# Designing a minibinder for a fungal-type protein kinase domain protein

The target was a fungal-type protein kinase domain-containing protein from Agaricomycetes, possibly just one domain of it.

Target sequence: MAEWPLHVTQSFNSAAASDPAGTDSSVLYGPYTRLLCNLFSFDGPYEVLPQYQIQGDSINVTTIFVIELQRRPVFWMEVNPSASFRFSSKRKEADSQMRKRVADMRVNLAIPVLHGVSAFGTRLCFYRYDARSQELTPHRILAHPTLVTEFAPTDNWNCDLLQADGAQRLKQVVEEVKEMCSQIQPLA

Starting binder, 68 residues: MKTTEEKLKEILKEISKLKTKKEIKKALVKYLKEYAEDQEIGDVLYFIYHILYIEGAKEAVKYAKKLL

Predicted structure:
Amino acid sequence: MAEWPLHVTQSFNSAAASDPAGTDSSVLYGPYTRLLCNLFSFDGPYEVLPQYQIQGDSINVTTIFVIELQRRPVFWMEVNPSASFRFSSKRKEADSQMRKRVADMRVNLAIPVLHGVSAFGTRLCFYRYDARSQELTPHRILAHPTLVTEFAPTDNWNCDLLQADGAQRLKQVVEEVKEMCSQIQPLA
Amino acid sequence: MKTTEEKLKEILKEISKLKTKKEIKKALVKYLKEYAEDQEIGDVLYFIYHILYIEGAKEAVKYAKKLL
Repeated sequence: MAEWPLHVTQSFNSAAASDPAGTDSSVLYGPYTRLLCNLFSFDGPYEVLPQYQIQGDSINVTTIFVIELQRRPVFWMEVNPSASFRFSSKRKEADSQMRKRVADMRVNLAIPVLHGVSAFGTRLCFYRYDARSQELTPHRILAHPTLVTEFAPTDNWNCDLLQADGAQRLKQVVEEVKEMCSQIQPLA
Repeated sequence: MKTTEEKLKEILKEISKLKTKKEIKKALVKYLKEYAEDQEIGDVLYFIYHILYIEGAKEAVKYAKKLL
């Protein structure tokens, strides 16, 4: 079952109502913040860190989240507008961004497997980088050999966090992350 | 009975008097648990939490005062 606390599911419902066209991932900042703070309890040792940009007097947060333990990445999530999912170019760009993030984070890992999630709205693709083997799944989305990119696969994003299977899979991945983190030297 | 806006202003006033990251985080954790089902209060407090983490205690307090 997709068993989330009510305040999490209501936040996703409110975001969907506020942007029915699904073109603005910024409406997903609140829901995903609540989701991640539920999964990685914000009063515990984890830090949920949106990427951000400072523009003059304001801080512009994105829907790219890195979870850190002791300032080292242990999990990440990149959220894209749901409407972008239909475009192969957007799926290819999302895959490229996930792989760039792995390259940035792998130099400072505390745990042997870095898990991440690419989302379009609430539709999820699970990424897994094993530092021991240096294997990253899923396989890279390649440019079509005929210069047309309409064949970027859709089935990598194969579950939804608001459905039972997507919720269970996300919870299982997070529990795996926490188990690996529990094997690091405990803090005082 | 207090309105959502009245509750939020009381929280912001408390946060505005705090000085350290530890104090502000403790208040945010408390109120996010207490008002878990209030989306308006939650949105504000989660944003202050991220400012606290990104910029520090001074900027989090500055933002809280801006909303008062």

The site combined helical target residues (His7, Gln10, Tyr29, Thr33, Arg34, Cys37), strand residues (Glu47 to Tyr52, Thr63, Phe65) and a loop bearing Phe42 and Asp43. The binder faced it mainly with its third helix, while its second helix met that loop. All structures and effects on binding were computed from a model of the interface, and none was measured.

## The middle of helix 3 and the loop before it

The first candidate, His50Phe in binder helix 3, came out ahead of the start in the prediction. The histidine had hydrogen-bonded to target Tyr29 and lain against Tyr29, Thr33 and Pro50. Phenylalanine gave up the bond and Thr33, but reached Thr63 and Phe65, suggesting that this largely nonpolar patch suited a hydrophobic ring. The binder also shifted, pairing its Lys25 with target Glu47 and losing contact with target Ile59 and Val61. The swap was kept.

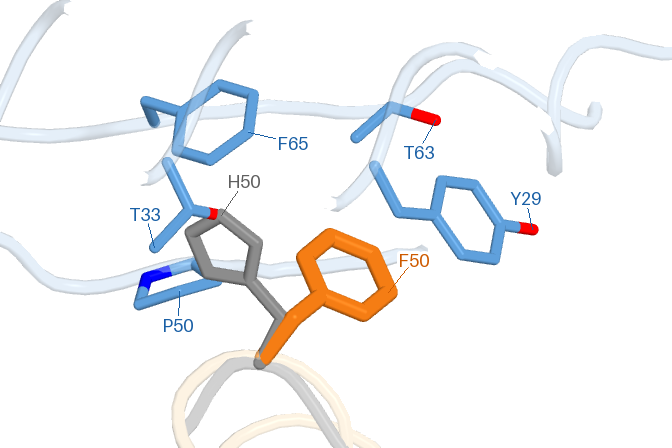
His50Phe near target Tyr29, Thr33, Pro50, Thr63 and Phe65, with the old binder laid onto the new pose, the old side chain gray, the new one orange and target residues blue. Each close-up shows one of several predicted models, with close polar atoms joined by dashes; the discussion ignores those that don't recur across predictions.

With Ala36Pro, in the binder loop before helix 3, the modelled interface improved. The backbone hydrogen bond at this position moved from target Arg34 to His7. Binder Lys33 regained a salt bridge with target Asp43, and binder Tyr46 met target Phe42. Proline restricts the backbone and may have steadied a useful loop shape. It joined Phe50 in the best design so far.

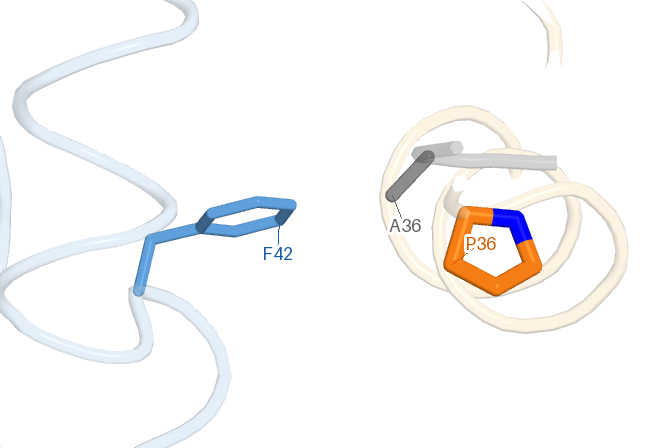
Ala36Pro, with target Phe42.

Tyr46Ser, in helix 3, was predicted to be very harmful. The tyrosine had spanned target Thr33, Arg34, Cys37 and Phe42, whereas serine reached only Gly30, Thr33 and Arg34. The salt bridge from binder Asp43 to target Arg34 also disappeared. New hydrogen bonds formed elsewhere, but apparently could not make up for these losses.

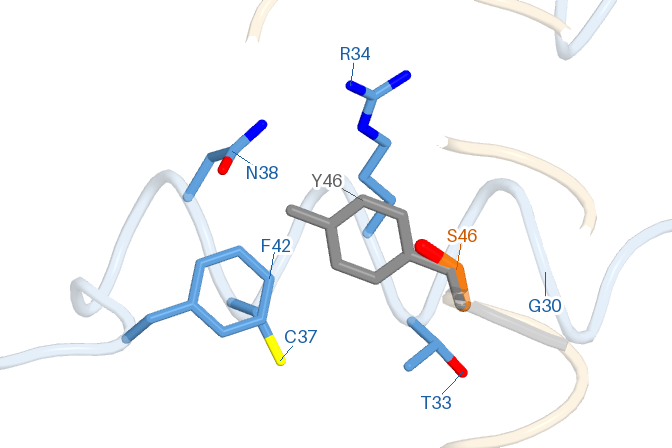
Tyr46Ser, with target Gly30, Thr33, Arg34, Cys37 and Phe42.

Phe47His, at the next binder position, scored below the best design so far. Both rings rested on target Tyr29, and the contacts did not clearly explain the drop. The more polar histidine may have been a poorer partner for that aromatic surface.

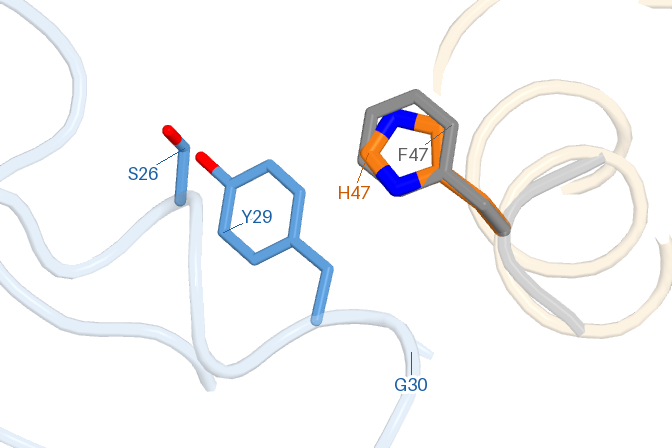
Phe47His, with target Ser26, Tyr29 and Gly30.

## The edges of the interface

The next candidate combined Asp38Asn, in the loop before helix 3, with Leu67Asn, in helix 4, and was predicted to be strongly beneficial. Binder residue 38 only grazed target Arg34 in either form, and residue 67 had no consistent target contact. Binder Lys33 settled against target Phe42 while some other packing was lost, which hardly explained so large a gain. Neither swap could be credited alone, and both were carried forward into the best design so far.

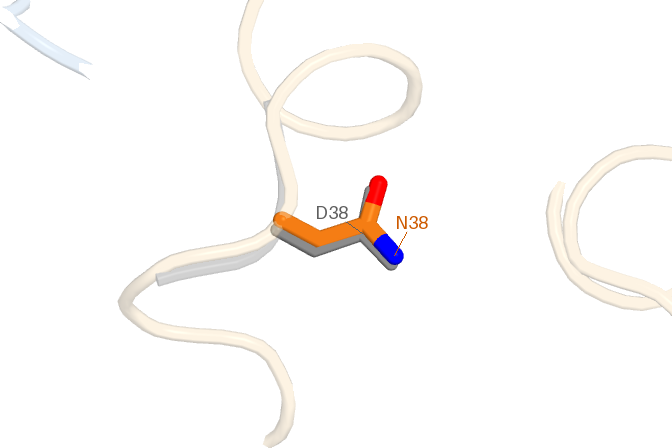
Asp38Asn, with no target residue near enough to be drawn.

Val29Met in helix 2, together with Asn38Arg in the loop, came out far behind in the prediction. The model could no longer place the binder reliably. Valine had sat against target Phe42, where a longer methionine might have been crowded, and arginine could have brought a repelling charge near target Arg34. Either swap might have been responsible.

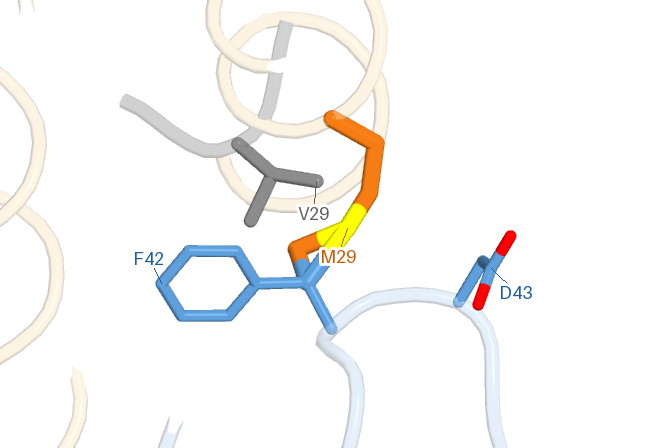
Val29Met, with target Phe42 and Asp43.

## Helix 3 across the target's helix and strands

Asp43Arg with Phe50Ser, both in helix 3, was predicted to be highly deleterious, and left the binder's position uncertain. The first swap replaced the salt-bridge partner of target Arg34 with a like charge. The second removed the ring lying against target Tyr29, Pro50, Thr63 and Phe65. Both were plausible causes.

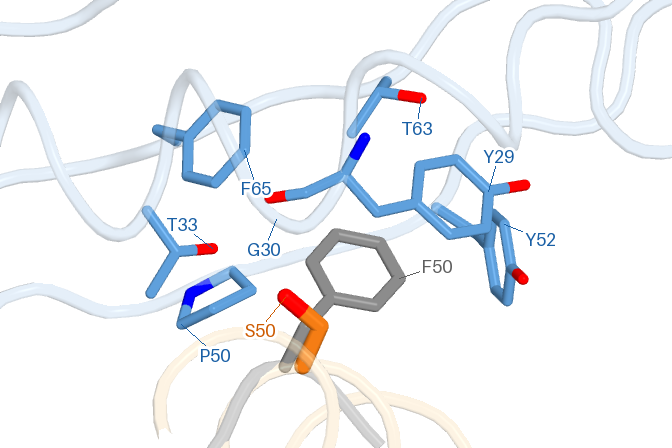
Phe50Ser, laid onto the earlier pose, with target Tyr29, Pro50, Thr63 and Phe65.

The modelled interface deteriorated sharply with the neighbouring helix 3 swaps Tyr46Ile and Phe47Leu, and no dependable arrangement emerged. The original rings had covered target Thr33, Arg34, Cys37 and Tyr29. Both replacements were hydrophobic, so nonpolar character alone seemed insufficient for at least one of these positions.

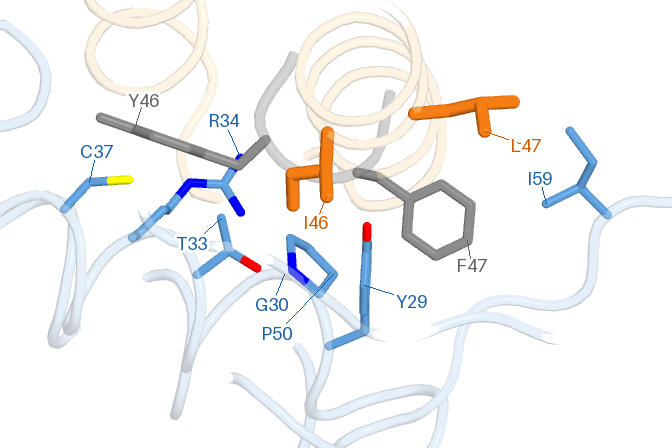
Tyr46Ile and Phe47Leu, with target Tyr29, Thr33, Arg34 and Cys37.

Ile54Tyr, farther along helix 3, scored far below the best design so far. Isoleucine had fitted against target Pro50, Gln51 and Tyr52. The variant had no trustworthy placement to inspect, but the longer, rigid ring may have been too bulky beside this strand.

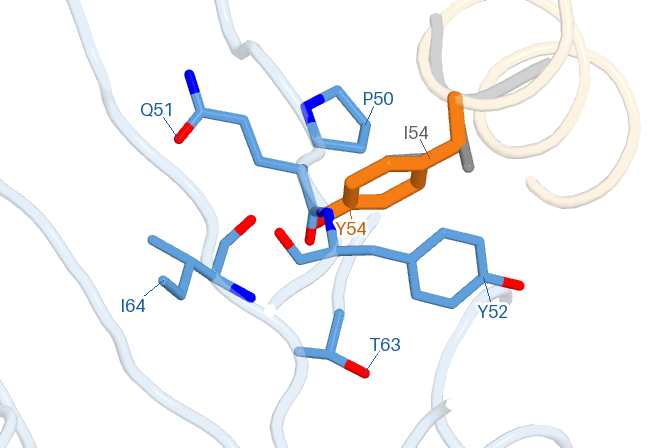
Ile54Tyr, laid onto the earlier pose, with target Pro50, Gln51 and Tyr52.

Tyr46Glu was also predicted to be very harmful, and the model did not settle on a complex. Although glutamate could in principle pair with target Arg34, it lacked the tyrosine's broad face and probably put a charge where Thr33 and Cys37 had been covered.

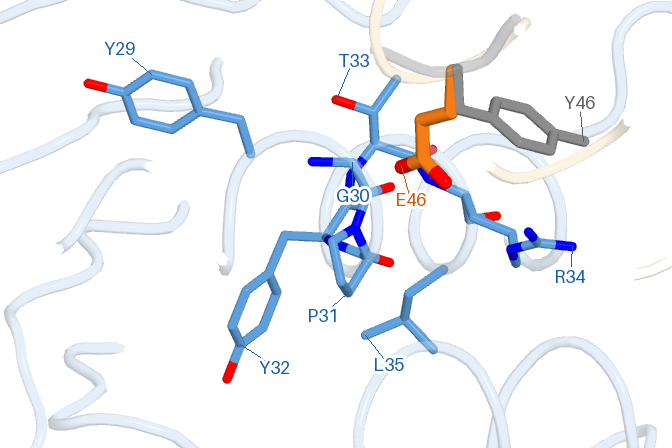
Tyr46Glu, laid onto the earlier pose, with target Gly30, Thr33 and Arg34.

Glu55Asp, near the end of helix 3, came out behind in the prediction. Neither acid touched the target consistently. Binder Lys33 moved from target Phe42 toward Asp43, and binder Tyr46 gained a hydrogen bond to target Asn38, but these changes gave no clear explanation. Aspartate's lower helix propensity may have contributed.

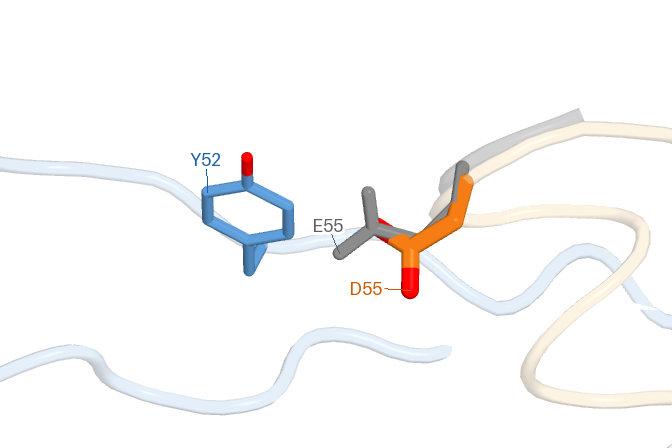
Glu55Asp, with target Tyr52.

The candidate pairing Tyr46Phe with Phe50Asp was predicted to be strongly deleterious, with no reliable binding geometry. It removed a hydroxyl near target Thr33, Arg34 and Cys37 and replaced the ring beside target Pro50 and Phe65 with an acid. Burying that charge would probably be costly, though the pair did not separate the effects.

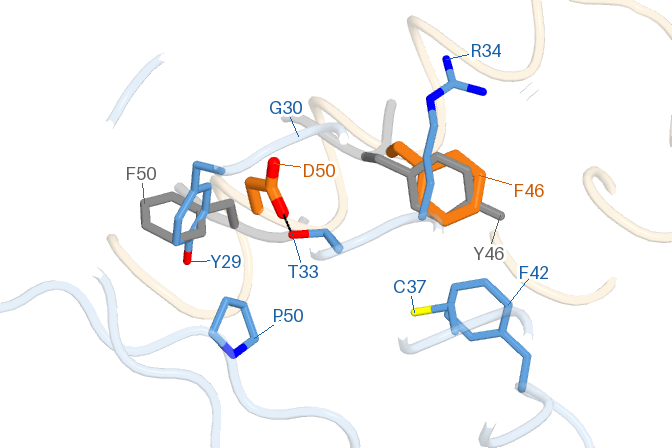
Tyr46Phe and Phe50Asp, with target Tyr29, Thr33, Arg34, Cys37 and Pro50.

Lys25Glu in helix 2, combined with Ile54Pro in helix 3, scored far below the best design so far. Again the binder could not be placed with confidence. Glutamate would be expected to repel target Glu47, the lysine's former partner. Proline could have distorted the helix where it met target Pro50 to Tyr52.

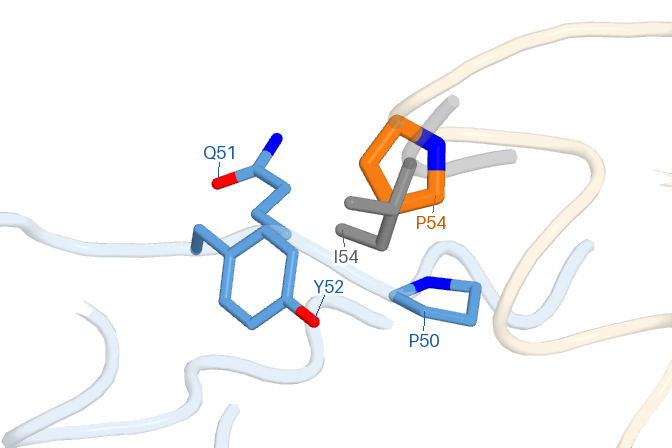
Ile54Pro, laid onto the earlier pose, with target Pro50, Gln51 and Tyr52.

## Around target Arg34

With Tyr46Phe alone, the modelled interface deteriorated greatly. Phenylalanine kept the contacts with target Thr33, Arg34 and Cys37 and added Phe42, which binder Lys33 no longer touched. This packing did not account for the loss. Taken with the other swaps here, it suggested that the ring and hydroxyl were needed together, although Tyr46 made no steady hydrogen bond to the target in the best design so far.

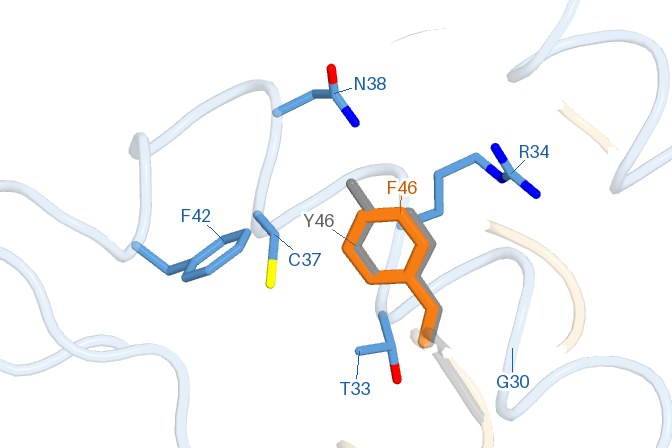
Tyr46Phe, with target Thr33, Arg34, Cys37, Asn38 and Phe42.

Gln39Phe, at the start of helix 3, was predicted to be harmful. Like glutamine, the ring touched target His7 and Gln10, and the backbone bond to Arg34 remained. It also reached target Ser11, but binder Asp43 lost its salt bridge with Arg34. A large hydrophobic group may have disturbed this polar corner.

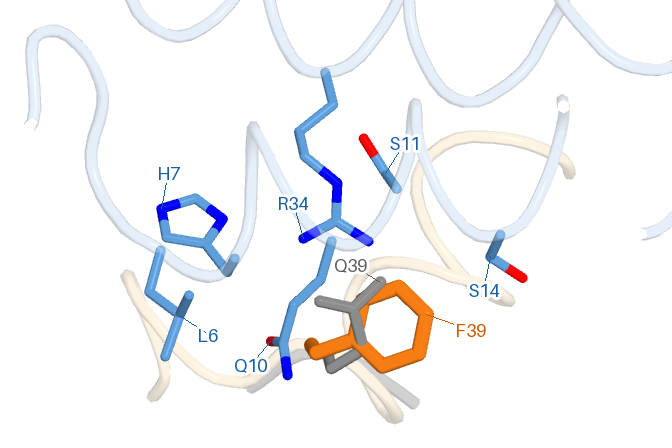
Gln39Phe, with target His7, Gln10, Ser11 and Arg34.

## What the target wants

The best design overall carried His50Phe, Ala36Pro, Asp38Asn and Leu67Asn. It scored far above the start, and its interface was predicted with confidence.

Final sequence: MKTTEEKLKEILKEISKLKTKKEIKKALVKYLKEYPENQEIGDVLYFIYFILYIEGAKEAVKYAKKNL

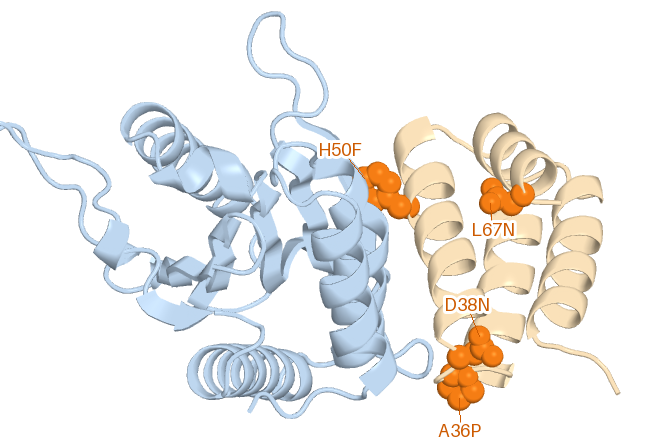
The final complex, with the target pale blue, the binder pale orange and side chains that differ from the start as orange spheres.

The predictions favored a largely aromatic face on binder helix 3: tyrosine specifically at 46 over target Thr33, Arg34 and Cys37, phenylalanine at 47 on Tyr29, and phenylalanine at 50 against Tyr29, Pro50, Thr63 and Phe65. Isoleucine suited position 54 beside the strand. Binder Tyr49 and Tyr53 added packing and hydrogen bonds along target Glu47 to Pro50, though neither was varied.

Around this face, the preferred model had binder Val29 and Leu32 on target Phe42, and salt bridges from binder Lys25, Lys33 and Asp43 to target Glu47, Asp43 and Arg34, respectively. None of these was swapped alone. The predictions also favored binder Pro36, polar Gln39, Glu55, and Asn38 and Asn67 as a pair.

They argued against every tested replacement of binder Tyr46, and against histidine at 47, tyrosine at 54, phenylalanine at 39 and aspartate at 55. Reversed salt-bridge charges, small polar residues at 50 and proline at 54 also looked unfavorable, though only in combined swaps.